The target was the SseB protein N-terminal domain-containing protein.

Target sequence: MDRDDNRKMDEGLQGNEKIEQAIRELQQAPSGEELAHTLTVVRRRMKEGGQFIVAVEPPRGDGKIQIQAIQTADGQQWWAAFTSFEEELKGSGSVMSTFLSDMEKLFTAALGTEGINGVIVNPWNRTLMMDKNLIQIVLGNQHS

Starting minibinder sequence: QDGLTFTTSPELKPSEVEYRDSGGRTARVRKYEVELSYRDEEDDGELKSVKVSFYVFLSYSPPQ

In silico complex, binder last:
């Protein structure tokens, strides 16, 4: 695509280190207060037009595009999202296509997708699992 | 002015959760449940209370 689109890709990711730091703090001192801080940071990034990196599963020959999904032991499926390419590279043992998604669009899509329990941000390092309840809090009522 | 204000009422009930990608990599996380009380100033600003879960990363295991 256009080179200008690639420059804006960097802009959409700039500031995501604030999410990574909030997750680190929540992991070091788990509490409702640290969760609240993390949710505030994620919402602020979302309102600023922040983006996540999303990986696409290899095609299965049916022509459909599927966002990389992770399954928990209870059988629930989650979309994977990444705050940076460094995070995306930590988990990949295979080549995947990636694209940037506005955080708001990804969260909205996850709420509206049957069979998806939420979004796992940075599933292989500083992880934040955003189920539909947490997603709704971050999105607010403006999207209902 | 930034939209979310929380007053927390923490009660932590940890349990362990595991997940796996298609390549066989697994992550183990600890699930915590907590009750959040919050106001969304970009909405009606009324105090809301909800029971939510959050997760803390424990370990990462490579494929077998």
């Amino acid at each position: 695509m256009d080179r200008d689109d690639n420059r804006k890709m960097d802009e959409g990711l700039q500031g995501n280190e604030k999410i990574e730091q909030a997750i680190r703090e929540l992991q070091q001192a788990p509490s409702g207060e640290e969760l609240a801080h993390t949710l505030t940071v994620v919402r602020r990034r979302m309102k600023e037009g922040g983006q996540f990196i999303v990986a696409v599963e290899p095609p299965r020959g049916d022509g459909k595009i599927q966002i990389q999904a992770i399954q928990t032991a209870d059988g629930q499926q989650w979309w994977a999202a990444f705050t940076s390419f460094e995070e995306e590279l930590k988990g990949s043992g295979s080549v995947m296509s990636t694209f940037l998604s506005d955080m708001e669009k990804l969260f909205t899509a996850a709420l509206g997708t049957e069979g998806i329990n939420g979004v796992i941000v940075n599933p292989w390092n500083r992880t934040l699992m955003m189920d539909k309840n947490l997603i709704q809090i971050v999105l607010g009522n403006q999207h209902s | 002015q930034d939209g979310l204000t929380f007053t927390t009422s923490p009660e932590l009930k940890p349990s362990e959760v595991e997940y796996r990608d298609s390549g066989g990599r697994t992550a183990r996380v600890r699930k915590y449940e907590v009750e959040l009380s919050y106001r969304d100033e970009e909405d009606d600003g009324e105090l809301k209370s909800v029971k939510v879960s959050f997760y803390v990363f424990l370990s990462y295991s490579p494929p077998q």

All structures and effects described here were predicted by computation, and none was confirmed by experiment.

The first variant, L4E, was predicted to bind more loosely than the starting design, which remained the current lead. Leu4, in the binder's first strand, had rested against target Arg43. Glutamate might have paired with that arginine, but the variant could not be placed reliably on the target, so the loss of nonpolar contact was only a possible explanation.

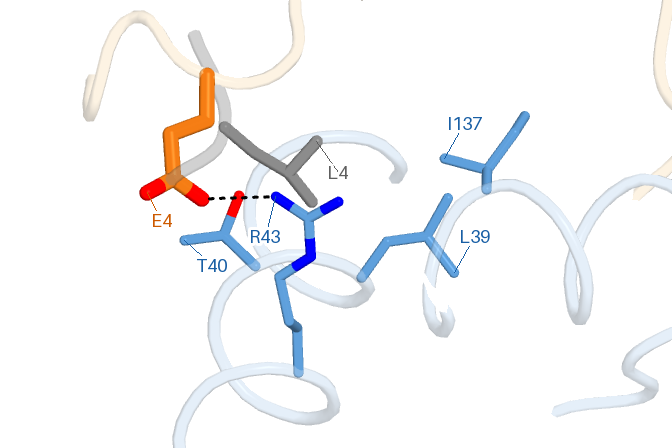
L4E is shown with the old side chain in gray, the new one in orange, and target Leu39, Thr40, Arg43 and Ile137 in blue. Throughout, dashed lines are the polar contacts of just the one model drawn; the text counts only contacts that most of the models share.

With E18R and R20K together, the binder was expected to match the current lead. These second-strand residues had formed backbone hydrogen bonds with target Ala73 and Gln71, respectively. Such bonds need no particular side chain, which may explain the tolerance, although the new pose was uncertain. Neither mutation was kept.

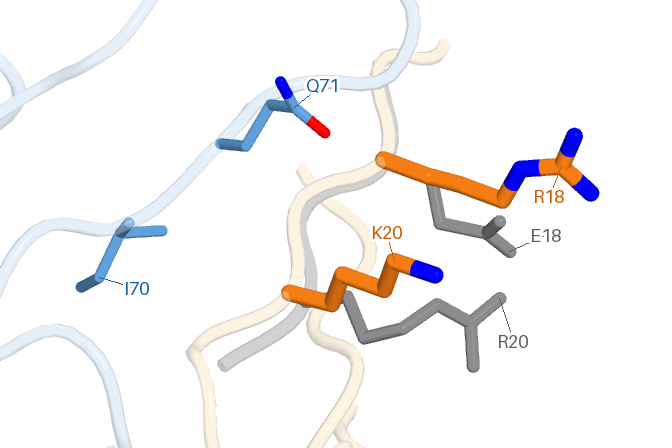
E18R and R20K are shown with target Ile70 and Gln71.

The modelled interface after Y19I was plausibly as stable as before. Binder Tyr19, in the second strand, had contacted target Ile70, Thr72, Ile120, Pro123, Trp124 and Met129 and hydrogen-bonded to the Pro123 backbone. No dependable pose emerged to explain how the smaller isoleucine could compensate, and tyrosine stayed.

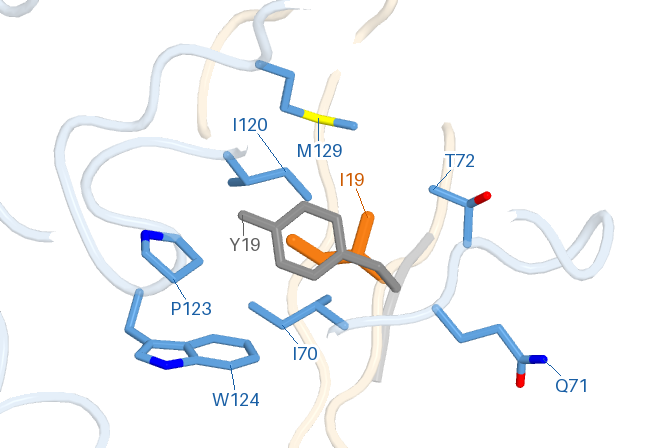
Y19I is shown among target Ile70, Thr72, Ile120, Pro123, Trp124 and Met129.

The pair A27S and Y60F appeared inconsequential for predicted binding and was set aside. Both positions, in the third and fourth strands, still touched target Trp124. Binder Ser27 added a hydrogen bond to the target's Pro123 backbone, and binder Tyr19 added another to target Thr127. These bonds may only have repaid the cost of removing polar groups from water.

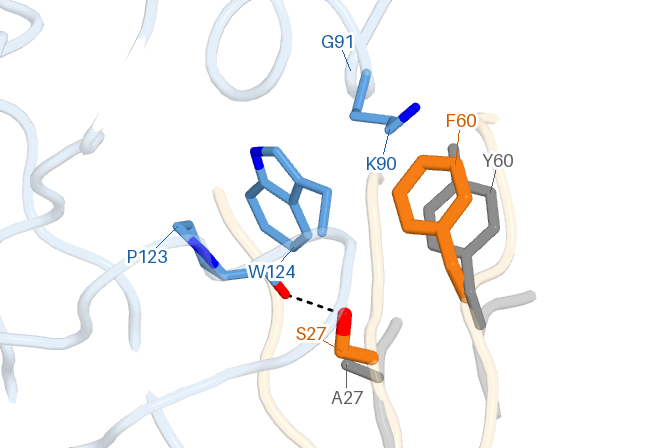
A27S and Y60F are shown with target Lys90, Gly91, Pro123 and Trp124.

After V56I, computed affinity was on a par with the current lead. Val56, in the binder's fourth strand, had lain against target Gln27 and Pro30. Isoleucine offered similar branched, nonpolar chemistry, but its placement was unresolved, and valine was retained.

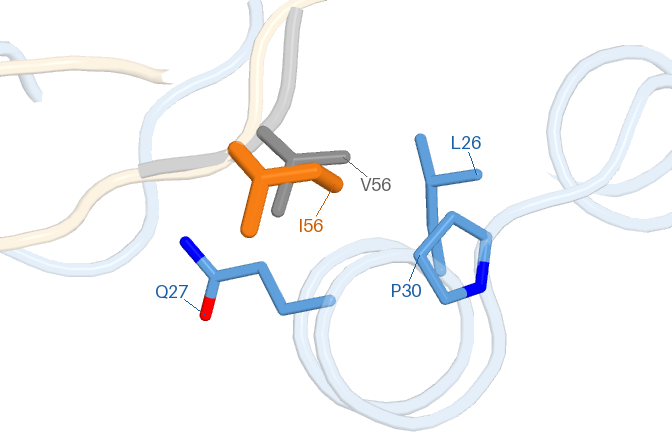
V56I is shown beside target Leu26, Gln27 and Pro30.

The V52L variant maintained its predicted affinity. In the fourth strand, valine had touched target Leu134, while the longer leucine also reached Asn133 and Ile137 on the same helix. The wider contact brought no evident benefit, and the mutation was not adopted.

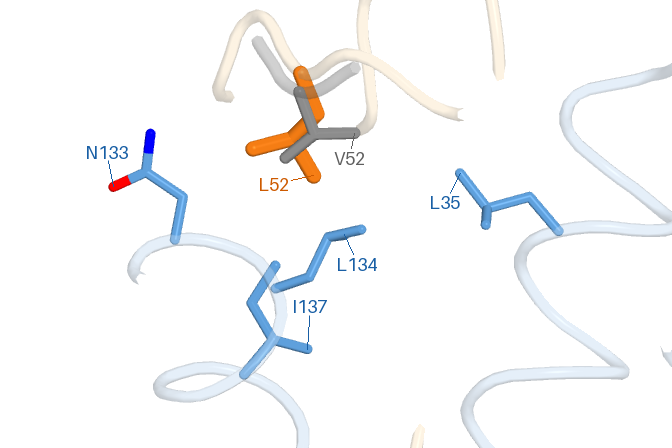
V52L is shown with target Leu35, Asn133, Leu134 and Ile137.

In predicted binding, Y55R was probably indistinguishable from the current lead. The fourth-strand arginine preserved tyrosine's contact with target Met129 and also reached Trp78, suggesting that its long side chain could stand in for the ring. Elsewhere, binder Asp2 gained contact with target Arg43, while binder Phe54 lost contact with target Ser31. The lead was unchanged.

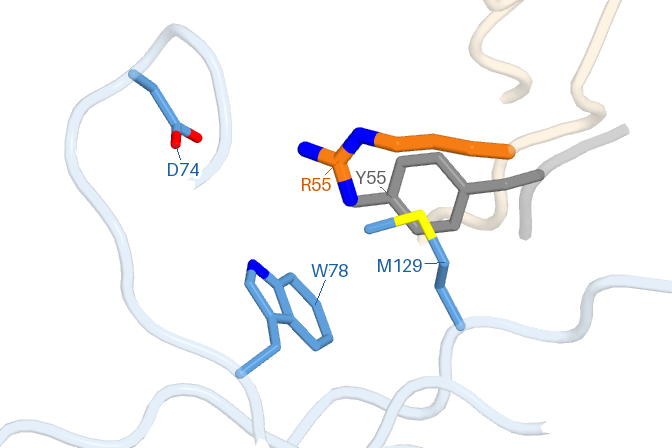
Y55R is shown with target Asp74, Trp78 and Met129.

A binder carrying R20S and T26W was expected to equal the current lead. Binder Arg20 had bonded to target Gln71 through its backbone, and third-strand Thr26 had only grazed target Trp124. Perhaps neither side chain had contributed much, though the uncertain pose left the new tryptophan's role unknown. Both mutations were dropped.

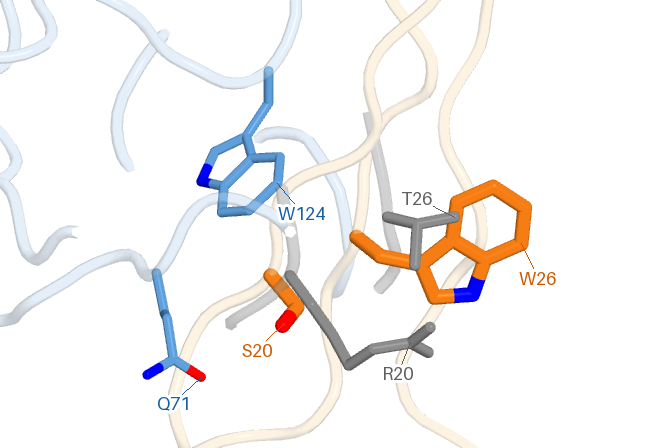
R20S and T26W are shown with target Gln71 and Trp124.

The modelled interface after R25Y was plausibly more stable, and this variant became the current lead. Arg25, in the binder's third strand, had hydrogen-bonded to the backbone of target Lys90 and Gly91 and leaned on Gly91 and Trp124. Tyrosine gave up those bonds but lay against Gly91, Ser92 and Trp124. Binder Asp21 also settled against target Ser92, hydrogen-bonding to its backbone and side chain. The flat ring may have suited this surface better than flexible arginine and helped to seat the aspartate.

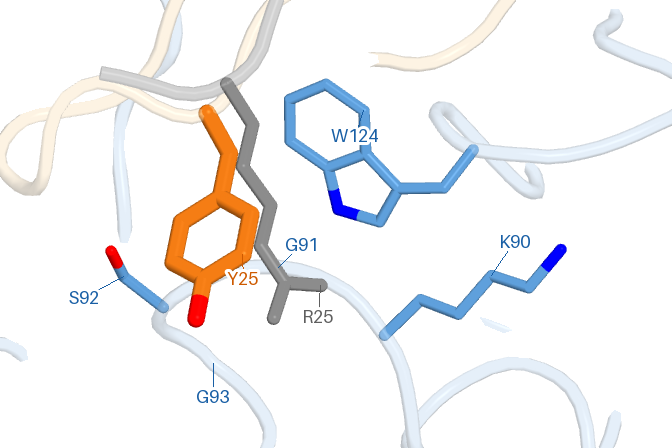
R25Y is shown with target Lys90, Gly91, Ser92, Gly93 and Trp124.

D43N appeared detrimental to predicted binding and was rejected. In the current lead, the binder's loop residue Asp43 had no persistent target contact, and asparagine merely brushed target Asn141. The lost negative charge may have mattered, but the contacts did not explain the result.

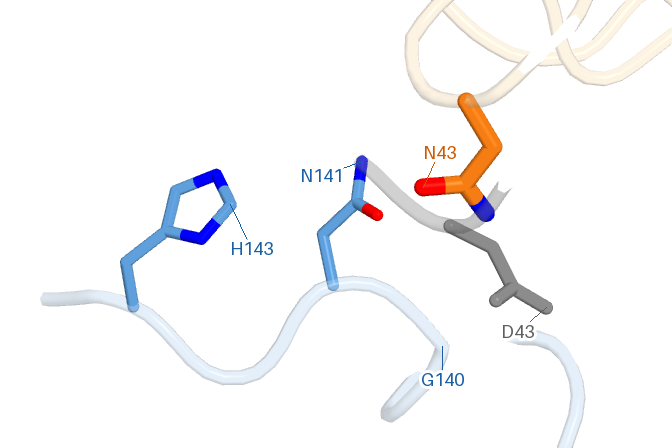
D43N is shown near target Gly140, Asn141 and His143.

After Y25R and F57D, the binder lost predicted affinity, so the current lead stood. The reversion removed the ring lying against target Gly91, Ser92 and Trp124. Fourth-strand Phe57 had contacted target Trp124 and Asn125, with a backbone hydrogen bond to Gln27, and a charged aspartate would be a poor substitute for its packing. The pose was unreliable, however, and the effects of the two mutations could not be separated.

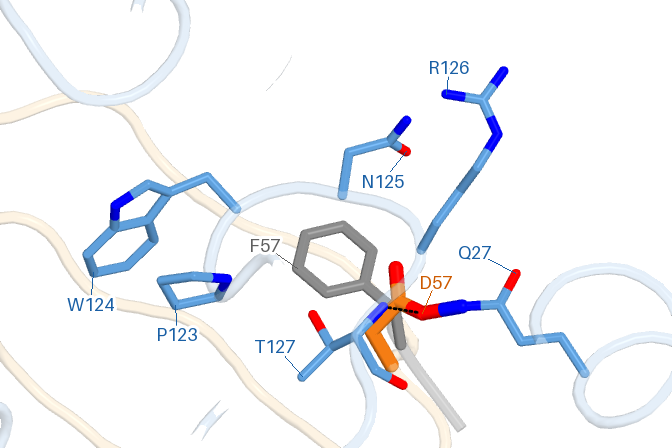
F57D is shown with target Gln27, Trp124, Asn125 and Thr127.

The computed affinity of the variant combining Y19I and F57L decreased, and it was discarded. Binder Ile19 still touched target Ile70, Thr72 and Met129, but lost Ile120, Pro123 and Trp124, along with tyrosine's hydrogen bonds to Pro123 and Thr127. Binder Leu57 kept target Gln27 and Asn125 but lost Trp124, and binder Asp21 no longer pressed against target Ser92. Thinner packing around Trp124 was a possible cause, though neither mutation could be blamed alone.

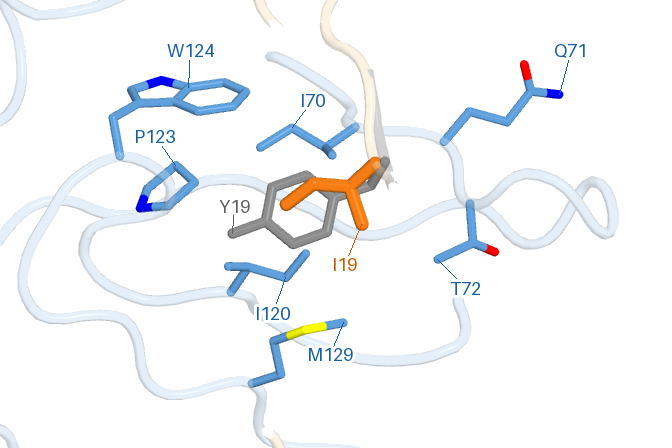
Y19I is shown with target Ile70, Thr72, Ile120, Pro123, Trp124 and Met129.

The D2S variant was predicted to bind more tightly than the current lead and replaced it. Asp2, in the binder's N-terminal loop, had formed a salt bridge with target Arg44, whereas serine made a backbone hydrogen bond with target Arg43. Exposed salt bridges often contribute little, and the small neutral residue may have let the terminus sit more comfortably.

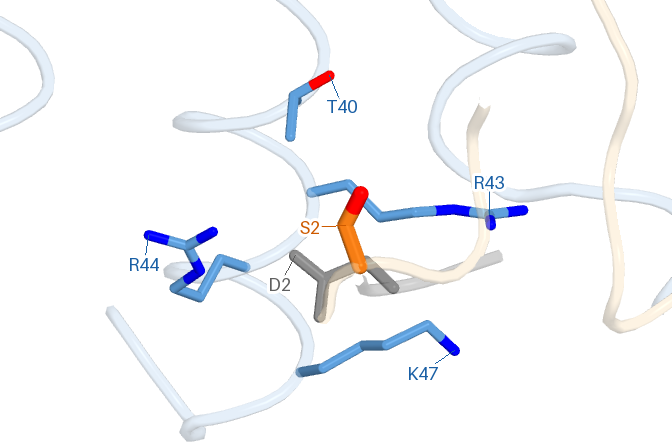
D2S is shown with target Thr40, Arg43, Arg44 and Lys47.

Set against Y19F, the current lead was expected to be by far the better binder, and it was retained. Phenylalanine preserved the ring's packing partners but lacked the hydroxyl that had bonded to target Thr127 and the Pro123 backbone. Binder Arg20 also lost its backbone bond with target Gln71, and binder Tyr25 lost contact with target Gly91 and Trp124. A new bond from binder Tyr60 to the target's Ser92 backbone did not compensate. The hydroxyl seemed to hold this region in place. Since Y19I had been tolerated in the starting design, that dependence may have arisen with Tyr25.

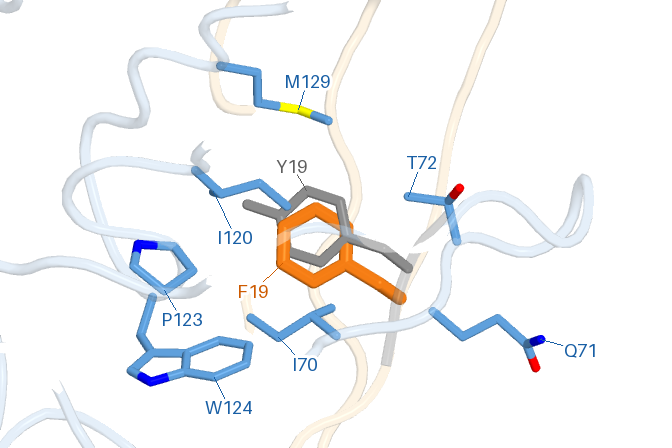
Y19F is shown among target Ile70, Thr72, Ile120, Pro123, Trp124 and Met129.

With V50E and F57L, the modelled interface was plausibly more stable, and both fourth-strand mutations entered the current lead. Binder Val50 had only skimmed target Ile137, and glutamate lay just as lightly against Asn133 and Ile137. Binder Leu57 retained target Asn125 but gave up phenylalanine's contacts with Trp124 and Thr127. Binder Val29 gained contact with target Met129, while binder Tyr19 lost its bond to target Thr127. These shifts did not clearly explain the gain, and neither mutation could be credited separately.

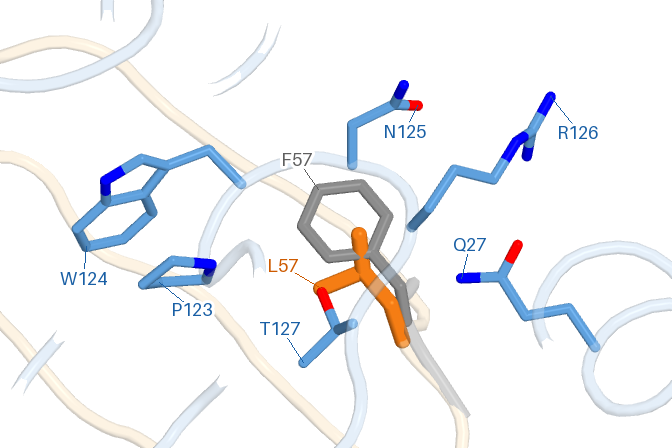
F57L is shown with target Gln27, Trp124, Asn125 and Thr127.

Together, Y19F and V29L appeared severely detrimental to predicted binding and were not kept. Binder Phe19 lost the bond to the target's Pro123 backbone and the contact with Trp124, while third-strand Leu29 touched target Thr127 instead of Met129. Binder Val17 left target Thr72, and binder Asp21 and Ser22 lost hydrogen bonds to the target's Ser92 backbone and Glu57, respectively. The disruption again suggested a positioning role for the hydroxyl, although V29L may have contributed.

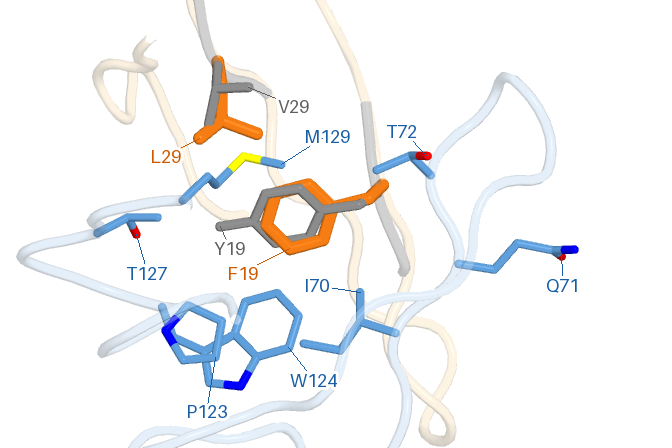
Y19F and V29L are shown with target Ile70, Thr72, Pro123, Trp124, Thr127 and Met129.

After Y19F alone, the binder showed a large loss in predicted affinity relative to the current lead, so tyrosine stayed. Without its bond to target Pro123, the ring retained only Ile70 and Thr72 as partners. Binder Asp21 and Gly23 lost hydrogen bonds with target Ser92, and binder Tyr25 left target Gly91, although binder Leu36 gained contact with target Leu35. Because the lead already lacked the bond to target Thr127, the Pro123 backbone was probably the hydroxyl's more important partner.

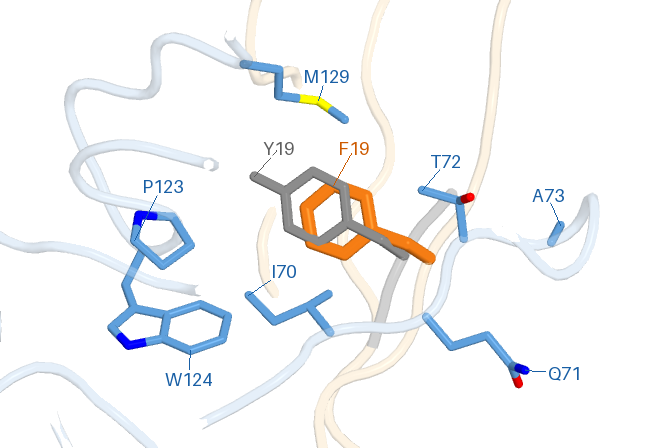
Y19F is shown with target Ile70, Gln71, Thr72, Ala73, Pro123, Trp124 and Met129.

The T8P variant's computed affinity was maintained. Neither threonine nor proline at this first-strand position made a lasting target contact, which may explain the indifference. Binder Glu42 gained contact with target Gln142 without apparent benefit, and the mutation was not carried forward.

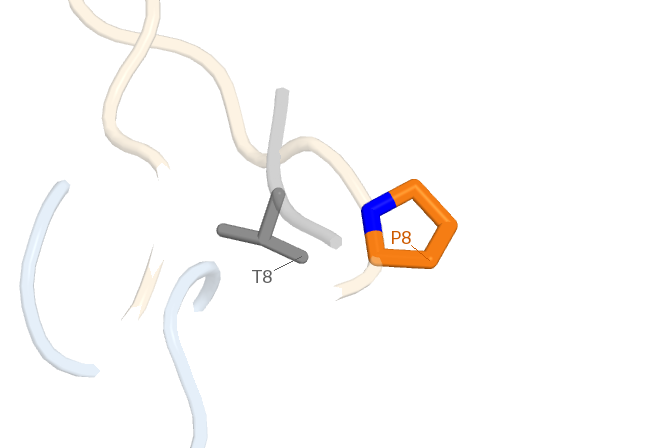
T8P is shown with the old binder laid onto the new pose and no target residue near enough to draw.

The best design overall carried D2S, R25Y, V50E and F57L. It was predicted to bind far better than the starting design, and its interface was modelled with confidence.

Final sequence: QSGLTFTTSPELKPSEVEYRDSGGYTARVRKYEVELSYRDEEDDGELKSEKVSFYVLLSYSPPQ

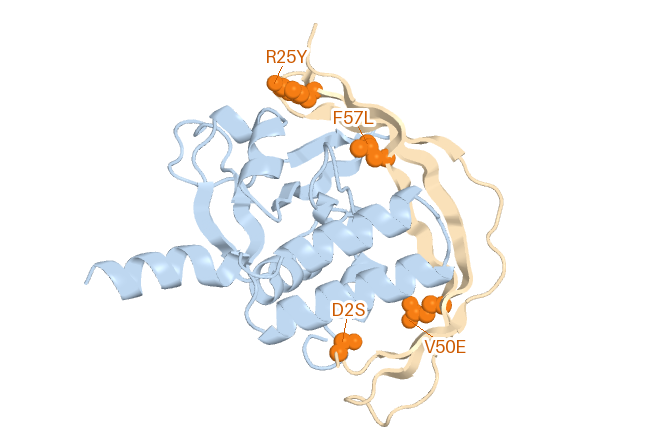
The final complex is shown with the target in pale blue, the binder in pale orange, and the side chains that differ from the start as orange spheres.

Taken together, the predictions favored a binder organized around the target's Pro123 and Trp124 loop. Binder position 19 called for tyrosine, with its ring among target Ile70, Ile120, Trp124 and Met129 and its hydroxyl on the Pro123 backbone. Tyrosine was also preferred to arginine at position 25, alongside binder Asp21 bonded to target Ser92. Serine was favored over aspartate at position 2, and Glu50 and Leu57 were favored as a pair.

The rest of the modelled interface included backbone pairing from binder positions 18 and 20 to target Ala73 and Gln71, packing by binder Val52, Phe54, Tyr55 and Val56, and salt bridges from binder Asp40 and Glu42 to target Arg43 and Lys47. Larger aliphatic side chains at positions 52 and 56 offered no predicted advantage. The predictions argued against glutamate at position 4, asparagine at 43, the combination of Arg25 and Asp57, and above all the removal of the Tyr19 hydroxyl from a binder carrying Tyr25.